# A nanobody against a RES domain-containing protein

The nanobody covers a mixed surface on its target, a RES domain-containing protein: helices with exposed hydrophobic side chains, portions of strands, and loops bearing arginines and aspartates.

Target sequence: MPVAWRIVPPSRVADAFSGEGARLFGGRWNPVGVPVVYAAESKALAALEILVHVDDAELLGDYLCMPVSFDKRMLSVLGFEDLPGDWRDCPPPASTQGLGDRWVRGQSSVVLEVPSVLIPGESNYLINPRHPNFGKLRIGAPEPFEFDPRLLK

Starting nanobody, numbered sequentially rather than by an antibody scheme: EVQLVESGGGLVQPGGSLRLSCAASGFTSKNYFDSWVRQAPGKGLEWIGRIETDGSTSYNPSLESLVTISRDNSKNTLYLQMNSLRAEDTATYYCARVRGKHGFTGDYDGFYVWGQGTTVTVSS

This is the structural model for those sequences.
């Protein structure tokens, strides 16, 4: 049974799996207007995805780490051969955003495994909160998570 | 502490214009973008647009002809200019500052701060 991890501040626990932030601001795999929940294959990858965007470690506060587990039948995997050529671009390209938009609207799976831009060979998991089977995901209790101050200097 | 404070809301007649302000303080990060969002009574949040640190802007296509976002970096203040206002533009308007570049991952969207909002009422 696959498990994905999502790190949030305590104020966001109640809607951590709503996809509202992604809907409002967009992401690599979703355009603005499309809710998607992003999670990572490990706590370490989840932490790293945050750290690459934080300028100052003292701005990091207390966090909670939330596991989500799901039946492998709920998971689709984005094949390497299906990746747009510009999928690693910064800022995120229309190509990867369009791919996620089509996946959400098509409702082919509740979870989609996508490659990490940060760590080759590792994956992030996209979760479609509008999918009829979203309620079959098993969201675990929040666990305390703290960034070690030495991670940023 | 990081704070965002919106101002400039109020009552305006249909066809009117209004400029909202969002004053930012306590924020020291160089990697961010700013957004305006709104929430009409009884509705969900609607994205209006964003401005990157380099000044480039992007807008919700349905609002693009009605709005302009700008920022005065010397005052650390974000602006939303709205023109040709209609009754359906009645909403609470919020600014948000998101750590990281625009659309950085969506993966960890809990890293934004909101203002308290300013209410715009468009009515005869």
């Amino acid at each position: 049974m696959p498990v994905a991890w999502r790190i949030v501040p305590p104020s966001r626990v109640a809607d951590a799996f709503s996809g509202e932030g992604a809907r409002l601001f967009g992401g690599r795999w979703n355009p603005v207007g499309v809710p998607v929940v992003y999670a990572a294959e490990s706590k370490a990858l989840a932490a790293l995805e945050i750290l690459v965007h934080v300028d100052d470690a003292e701005l990091l506060g207390d966090y909670l780490c939330m596991p989500v587990s799901f039946d492998k039948r709920m998971l689709s995997v984005l094949g390497f051969e299906d990746l747009p050529g510009d999928w690693r671009d910064c800022p995120p390209p229309a190509s990867t955003q369009g791919l996620g938009d089509r996946w959400v609207r098509g409702q082919s799976s509740v979870v989609l495994e996508v490659p990490s831009v940060l760590i080759p060979g590792e994956s992030n998991y996209l979760i479609n909160p509008r999918h009829p089977n979203f309620g079959k995901l098993r969201i675990g209790a929040p666990e305390p998570f703290e960034f070690d101050p030495r991670l940023l200097k | 502490e990081v704070q965002l404070v919106e101002s400039g809301g109020g009552l305006v007649q249909p066809g009117g214009s209004l400029r909202l302000s969002c004053a930012a303080s306590g924020f020291t990060s160089k990697n961010y973008f700013d957004s305006w969002v709104r929430q009409a009574p009884g509705k969900g949040l609607e994205w209006i647009g964003r401005i990157e640190t380099d000044g480039s802007t992007s807008y919700n296509p349905s609002l693009e002809s009605l709005v302009t976002i700008s920022r005065d970096n010397s005052k650390n203040t974000l602006y939303l200019q709205m023109n040709s206002l209609r009754a359906e533009d009645t909403a609470t308007y919020y600014c948000a500052r998101v750590r990281g570049k625009h659309g950085f991952t969506g993966d960890y969207d809990g890293f934004y701060v909101w203002g308290q909002g300013t209410t715009v009422t468009v009515s005869s």

At the start, the binder's CDR1, CDR3 and framework gather around target L24 and F25, while CDR3 also reaches target R6, R12, Y38 and I50. All structures and binding outcomes here are computational predictions, not measurements.

## Trial 1: F33W, G103P, D109H

With F33W in CDR1 and G103P and D109H in CDR3, the nanobody is predicted to bind far worse. Originally F33 rests on target F25, and D109 forms a salt bridge with target R6. The variant cannot be placed reliably, so its contacts offer no explanation.

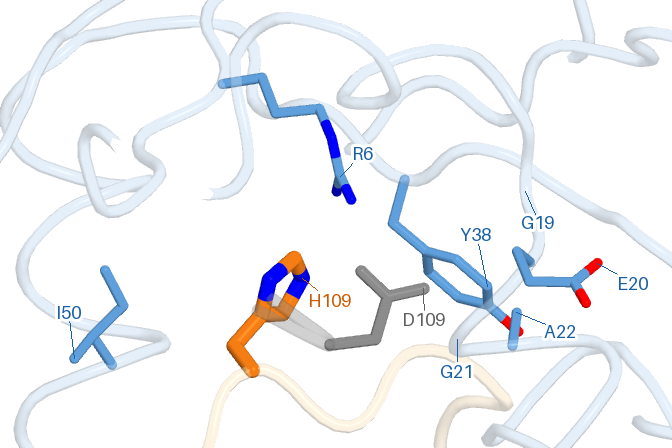
D109H overlaid on the earlier pose near target R6 and G21, with the old side chain gray, the new one orange and target residues blue. Only one of the repeated predictions is pictured each time, with dashes for its possible hydrogen bonds; the discussion ignores those that don't recur across predictions.

## Trial 2: S35G, D109P, F111M

S35G in CDR1, with D109P and F111M in CDR3, leaves the modelled interface about level. The bridge to target R6 goes, as does packing against target F25, I50 and Y63. New hydrogen bonds, from binder T28 to target D56 and binder R50 to the target F25 backbone, may compensate.

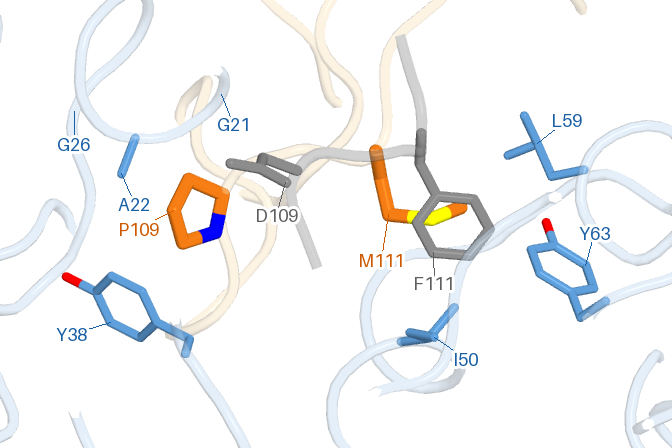
D109P and F111M near target G21, I50, L59 and Y63.

## Trial 3: A96W, G110Y

The modelled interface deteriorates with the CDR3 mutations A96W and G110Y. Both add packing, W96 against target L24 and Y110 against target P9 and I50. Binder S35 loses target F25, however, so the larger rings may crowd their neighbours.

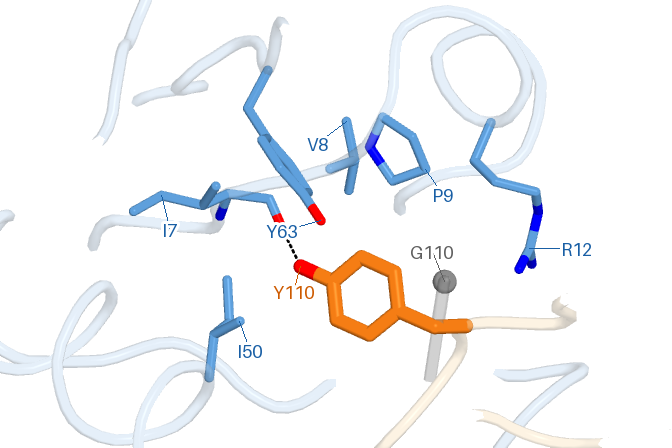
G110Y beside target P9, R12 and I50.

## Trial 4: F104L, Y112F

F104L and Y112F, both in CDR3, make little difference to predicted binding. Leucine keeps the contact with target H53 and adds target V52. F112 still lies against target R12 and F25 but cannot hydrogen-bond to the arginine, suggesting the hydroxyl is dispensable here.

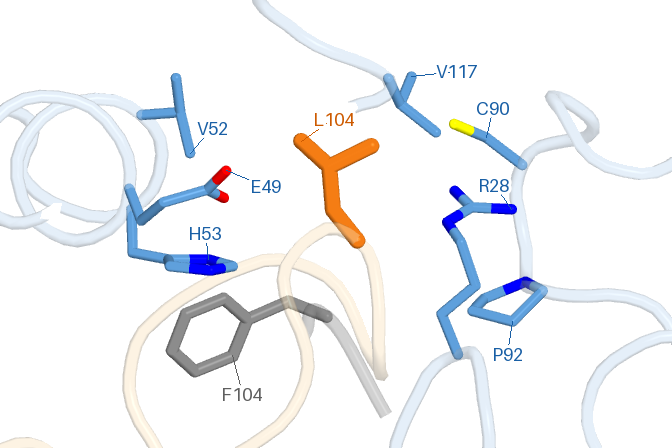
F104L beside target V52 and H53.

## Trial 5: T105Y, D109F

Predicted binding holds steady under T105Y and D109F in CDR3. Y105 settles against target R28, which threonine only grazes. F109 trades the salt bridge for packing against target E49, I50 and H53, plausibly an even exchange.

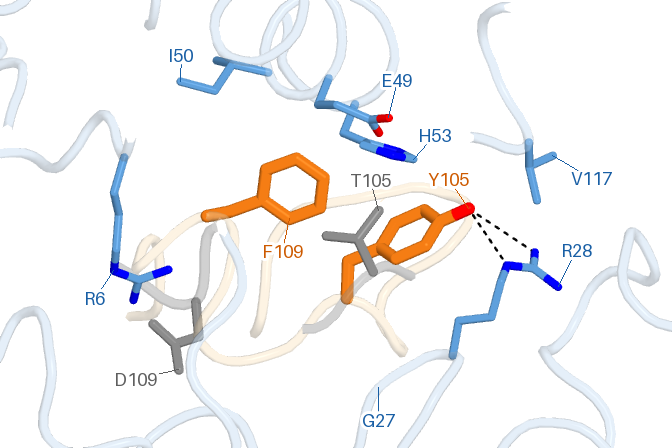
D109F and T105Y among target R28, E49, I50 and H53.

## Trial 6: V98M, H102W, D107Y

The CDR3 set V98M, H102W and D107Y is predicted to bind about as well as the start, which remains the best design so far. In a shifted pose, M98 retains target F25, W102 finds no stable partner, and Y107 loses the aspartate's contacts with target R6 and Y38. The contacts do not explain why these losses are tolerated.

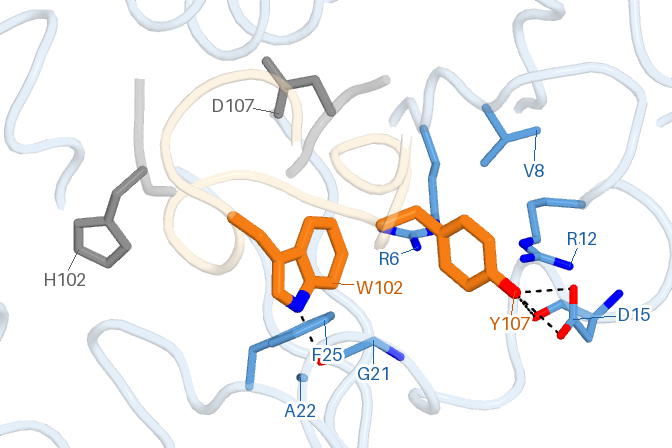
D107Y and H102W near target R6, R12 and F25, with the old binder overlaid on the new pose.

## Trial 7: K101V, D107F

With K101V and D107F in CDR3, the modelled interface improves, and both are carried forward. The pose shifts, and V101 makes a backbone hydrogen bond to target H53, which lysine only brushes. Where aspartate packs against target Y38, F107 spreads across target Y38, A39, A40, E49 and N124, while binder G106 takes over the backbone bond to target R6. Burying a ring against these mostly strand residues probably helps, though neither mutation is tested alone.

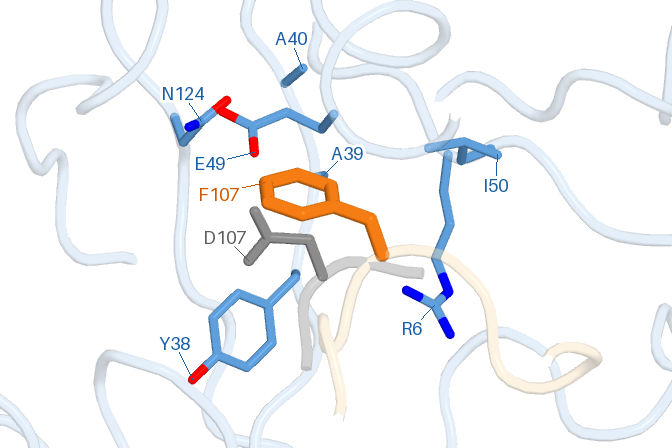
D107F with target Y38, A39, A40, E49 and N124.

## Trial 8: R99K, F104L, D109H

Adding R99K, F104L and D109H in CDR3 makes the modelled interface deteriorate sharply. F104 now covers target G21, A22, F25 and G26, whereas leucine, in another shifted pose, meets target P92. That changed role may be why F104L is tolerated earlier. H109 also loses the bridge to target R6, and K99 scarcely reaches R99's partner, target L59.

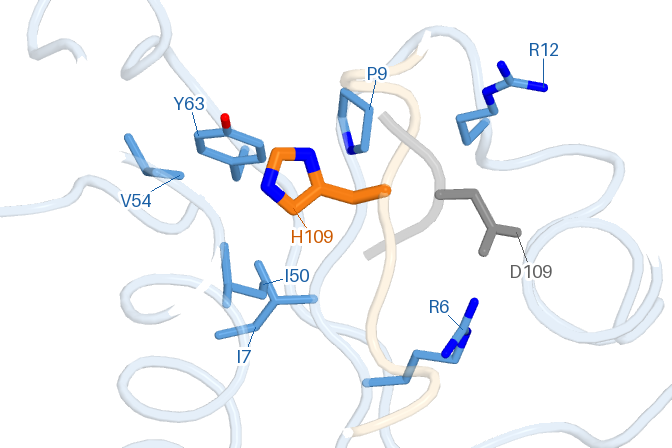
D109H near target R6, P9 and R12.

## Trial 9: S29D, V101W

S29D in CDR1 and V101W in CDR3 give a variant predicted to bind worse. S29 hydrogen-bonds to target D55, whereas aspartate puts a probably repulsive negative charge beside it. The bulky W101 also gives up the backbone bond to target H53.

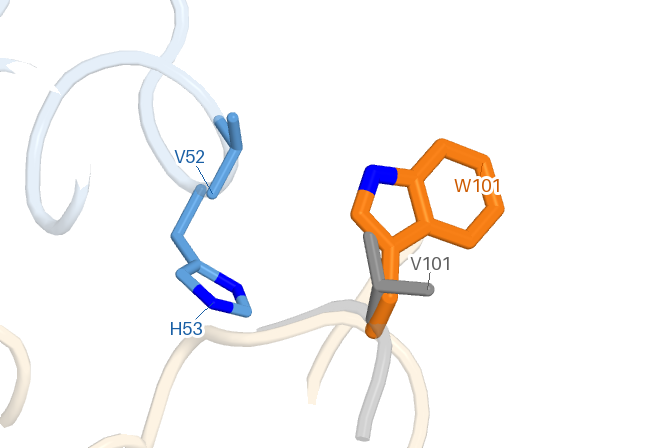
V101W beside target V52 and H53.

## Trial 10: S29H, R99Y, F111D

Predicted binding worsens with S29H in CDR1 and R99Y and F111D in CDR3. H29 moves its hydrogen bond from target D55 to D56, and Y99 keeps target L59. Of the target residues under F111 (I50, H53, V54 and L59), aspartate retains only L59, and its charge likely suits this largely hydrophobic patch poorly.

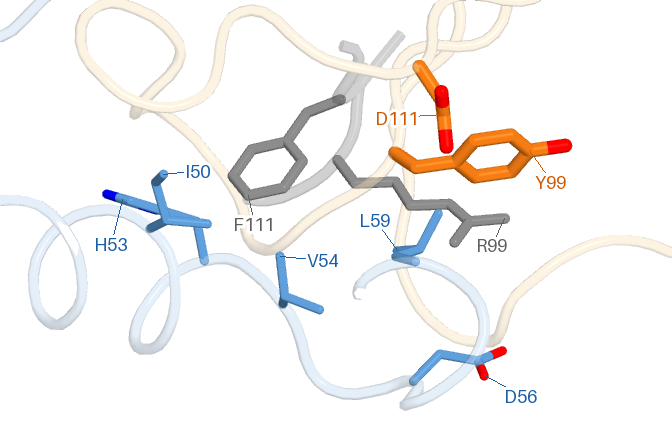
F111D and R99Y near target I50, V54 and L59.

## Trial 11: A96G, G103E

The CDR3 pair A96G and G103E is predicted to bind much worse. G96 lacks the methyl that touches target F25, and binder F33 and L45 lose their packing against target F25 and L24, respectively. E103 gains contact with target H53, but replacing glycine may restrict the loop.

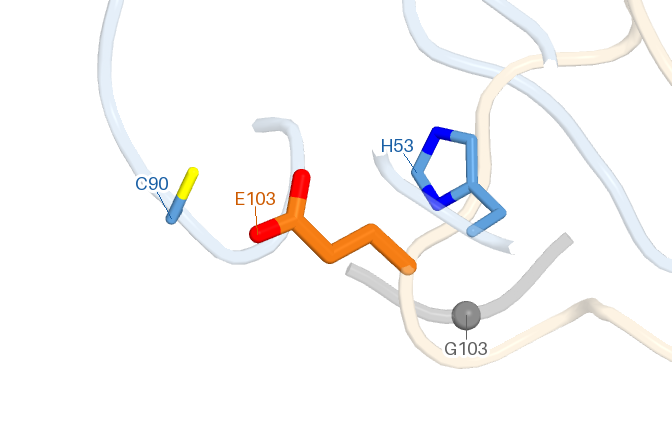
G103E with target H53 and C90.

## Trial 12: V101A, F111L, Y112E

V101A, F111L and Y112E in CDR3 improve the modelled interface, and all join the best design so far. A101 preserves the backbone bond to target H53, while L111 keeps only target L59 from the phenylalanine's patch. E112 replaces tyrosine's hydrogen bond to target R12 with a salt bridge and still touches target F25. That charge pairing is a plausible contributor, but its effect is not isolated.

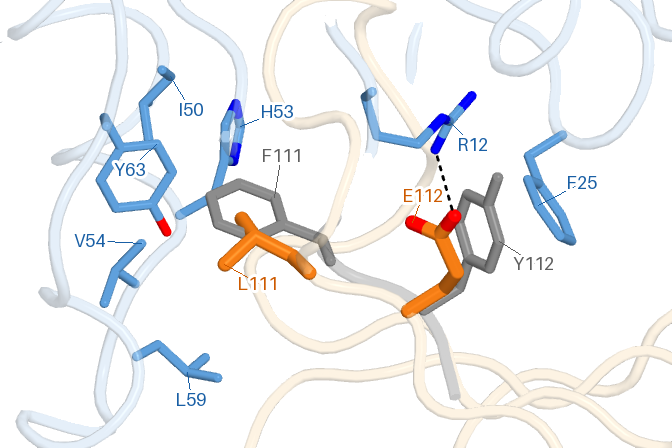
F111L and Y112E with target R12, F25 and L59.

## Trial 13: N31F, D109K

With N31F in CDR1 and D109K in CDR3, the modelled interface deteriorates severely. Position 31 loses only a glancing contact with target D55. Lysine, however, reverses a charge that sits by target R6 and R12, and is probably repelled. The salt bridge disappears, the pose shifts, and binder F107 leaves target Y38.

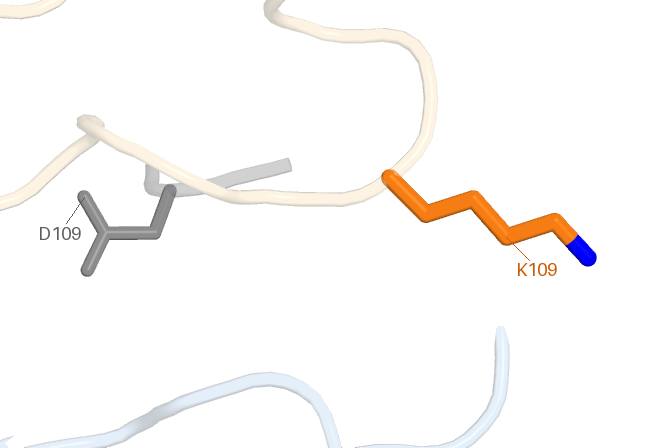
D109K with the old binder overlaid on the new pose, and no target residue close enough to draw.

## Trial 14: N31K, R99N, T105N

N31K in CDR1, with R99N and T105N in CDR3, leaves predicted binding essentially unchanged, and none is kept. Position 31 stays peripheral. N105 adds hydrogen bonds to target E49 and H53, while N99 loses arginine's salt bridge to target D56, so gain and loss may cancel.

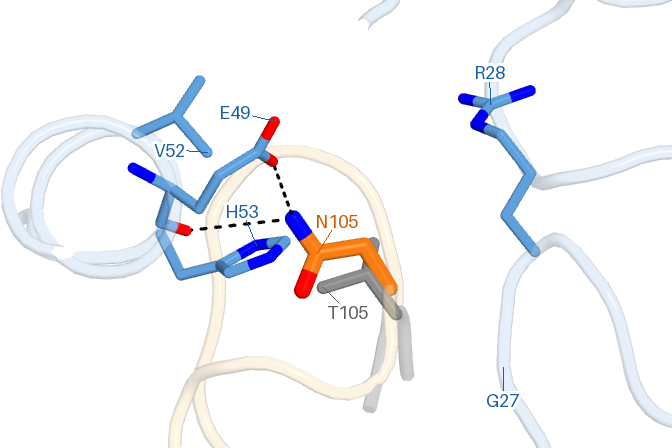
T105N beside target E49 and H53.

## Trial 15: S29H, A101S, E112D

The nanobody is predicted to bind far worse with S29H in CDR1 and A101S and E112D in CDR3. As the pose moves, S101 gains hydrogen bonds to target D55 and H29 loses that partner. D112 holds neither target R12 nor F25, perhaps because aspartate is a methylene too short.

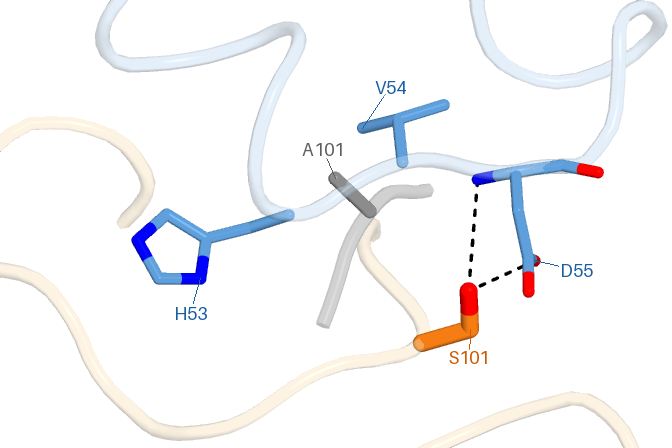
A101S near target H53, V54 and D55, with the old binder overlaid on the new pose.

## Trial 16: G100R, T105L, G110R

G100R, T105L and G110R in CDR3 bring a steep fall in predicted binding. Beforehand, T105 rests on target H53, G100 skims that same histidine, and G110 lies by target P9 and R12. No dependable pose emerges, so crowding or repulsion from the new arginines is only a guess.

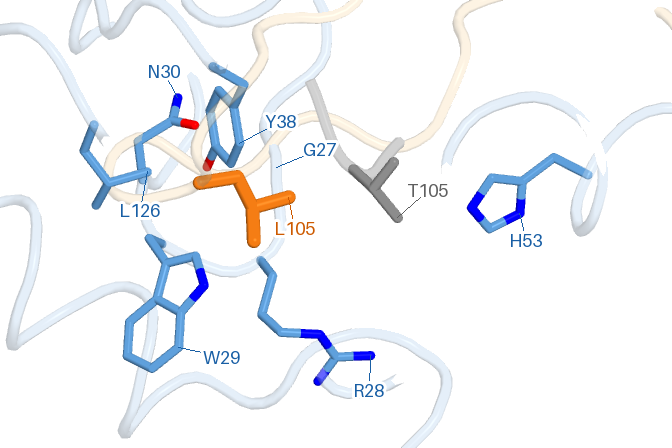
T105L overlaid on the earlier pose near target R28, Y38 and H53.

## The final design

The best design overall comes from trial 12 and differs from the start by K101A, D107F, F111L and Y112E. It is predicted to bind far better than the start, with moderate confidence in the modelled interface.

Final sequence: EVQLVESGGGLVQPGGSLRLSCAASGFTSKNYFDSWVRQAPGKGLEWIGRIETDGSTSYNPSLESLVTISRDNSKNTLYLQMNSLRAEDTATYYCARVRGAHGFTGFYDGLEVWGQGTTVTVSS

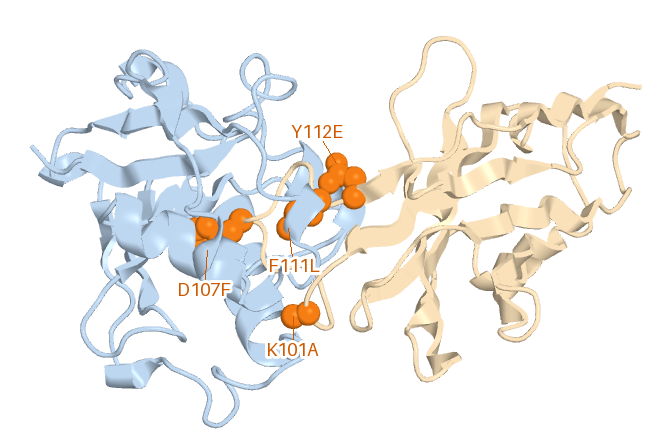
The final complex, with the target pale blue, the binder pale orange and side chains that differ from the start as orange spheres.

## What this target wants from a binder

Because the mutations come in groups, preferences at single positions are inferences. The predictions favor aromatic CDR3 anchors: F107 against target Y38 to A40, and F104 over target G21 and F25. Binder F33, L45, A96, V98 and W114 enclose target L24 and F25, with alanine apparently the best fit tried at 96. They also favor alanine or valine at 101, whose backbone bonds to target H53, and a hydrophobic residue at 111 against target L59.

Around this packing, the predictions favor complementary polar groups: binder D109 with target R6, E112 with target R12, and S29 with target D55. Proline and phenylalanine are tolerated at 109 in the starting design, but every variant with histidine or lysine there is predicted to bind far worse. The predictions also discourage aspartate at binder positions 29, 111 or 112, and larger residues in place of the CDR3 glycines at 100, 103 and 110.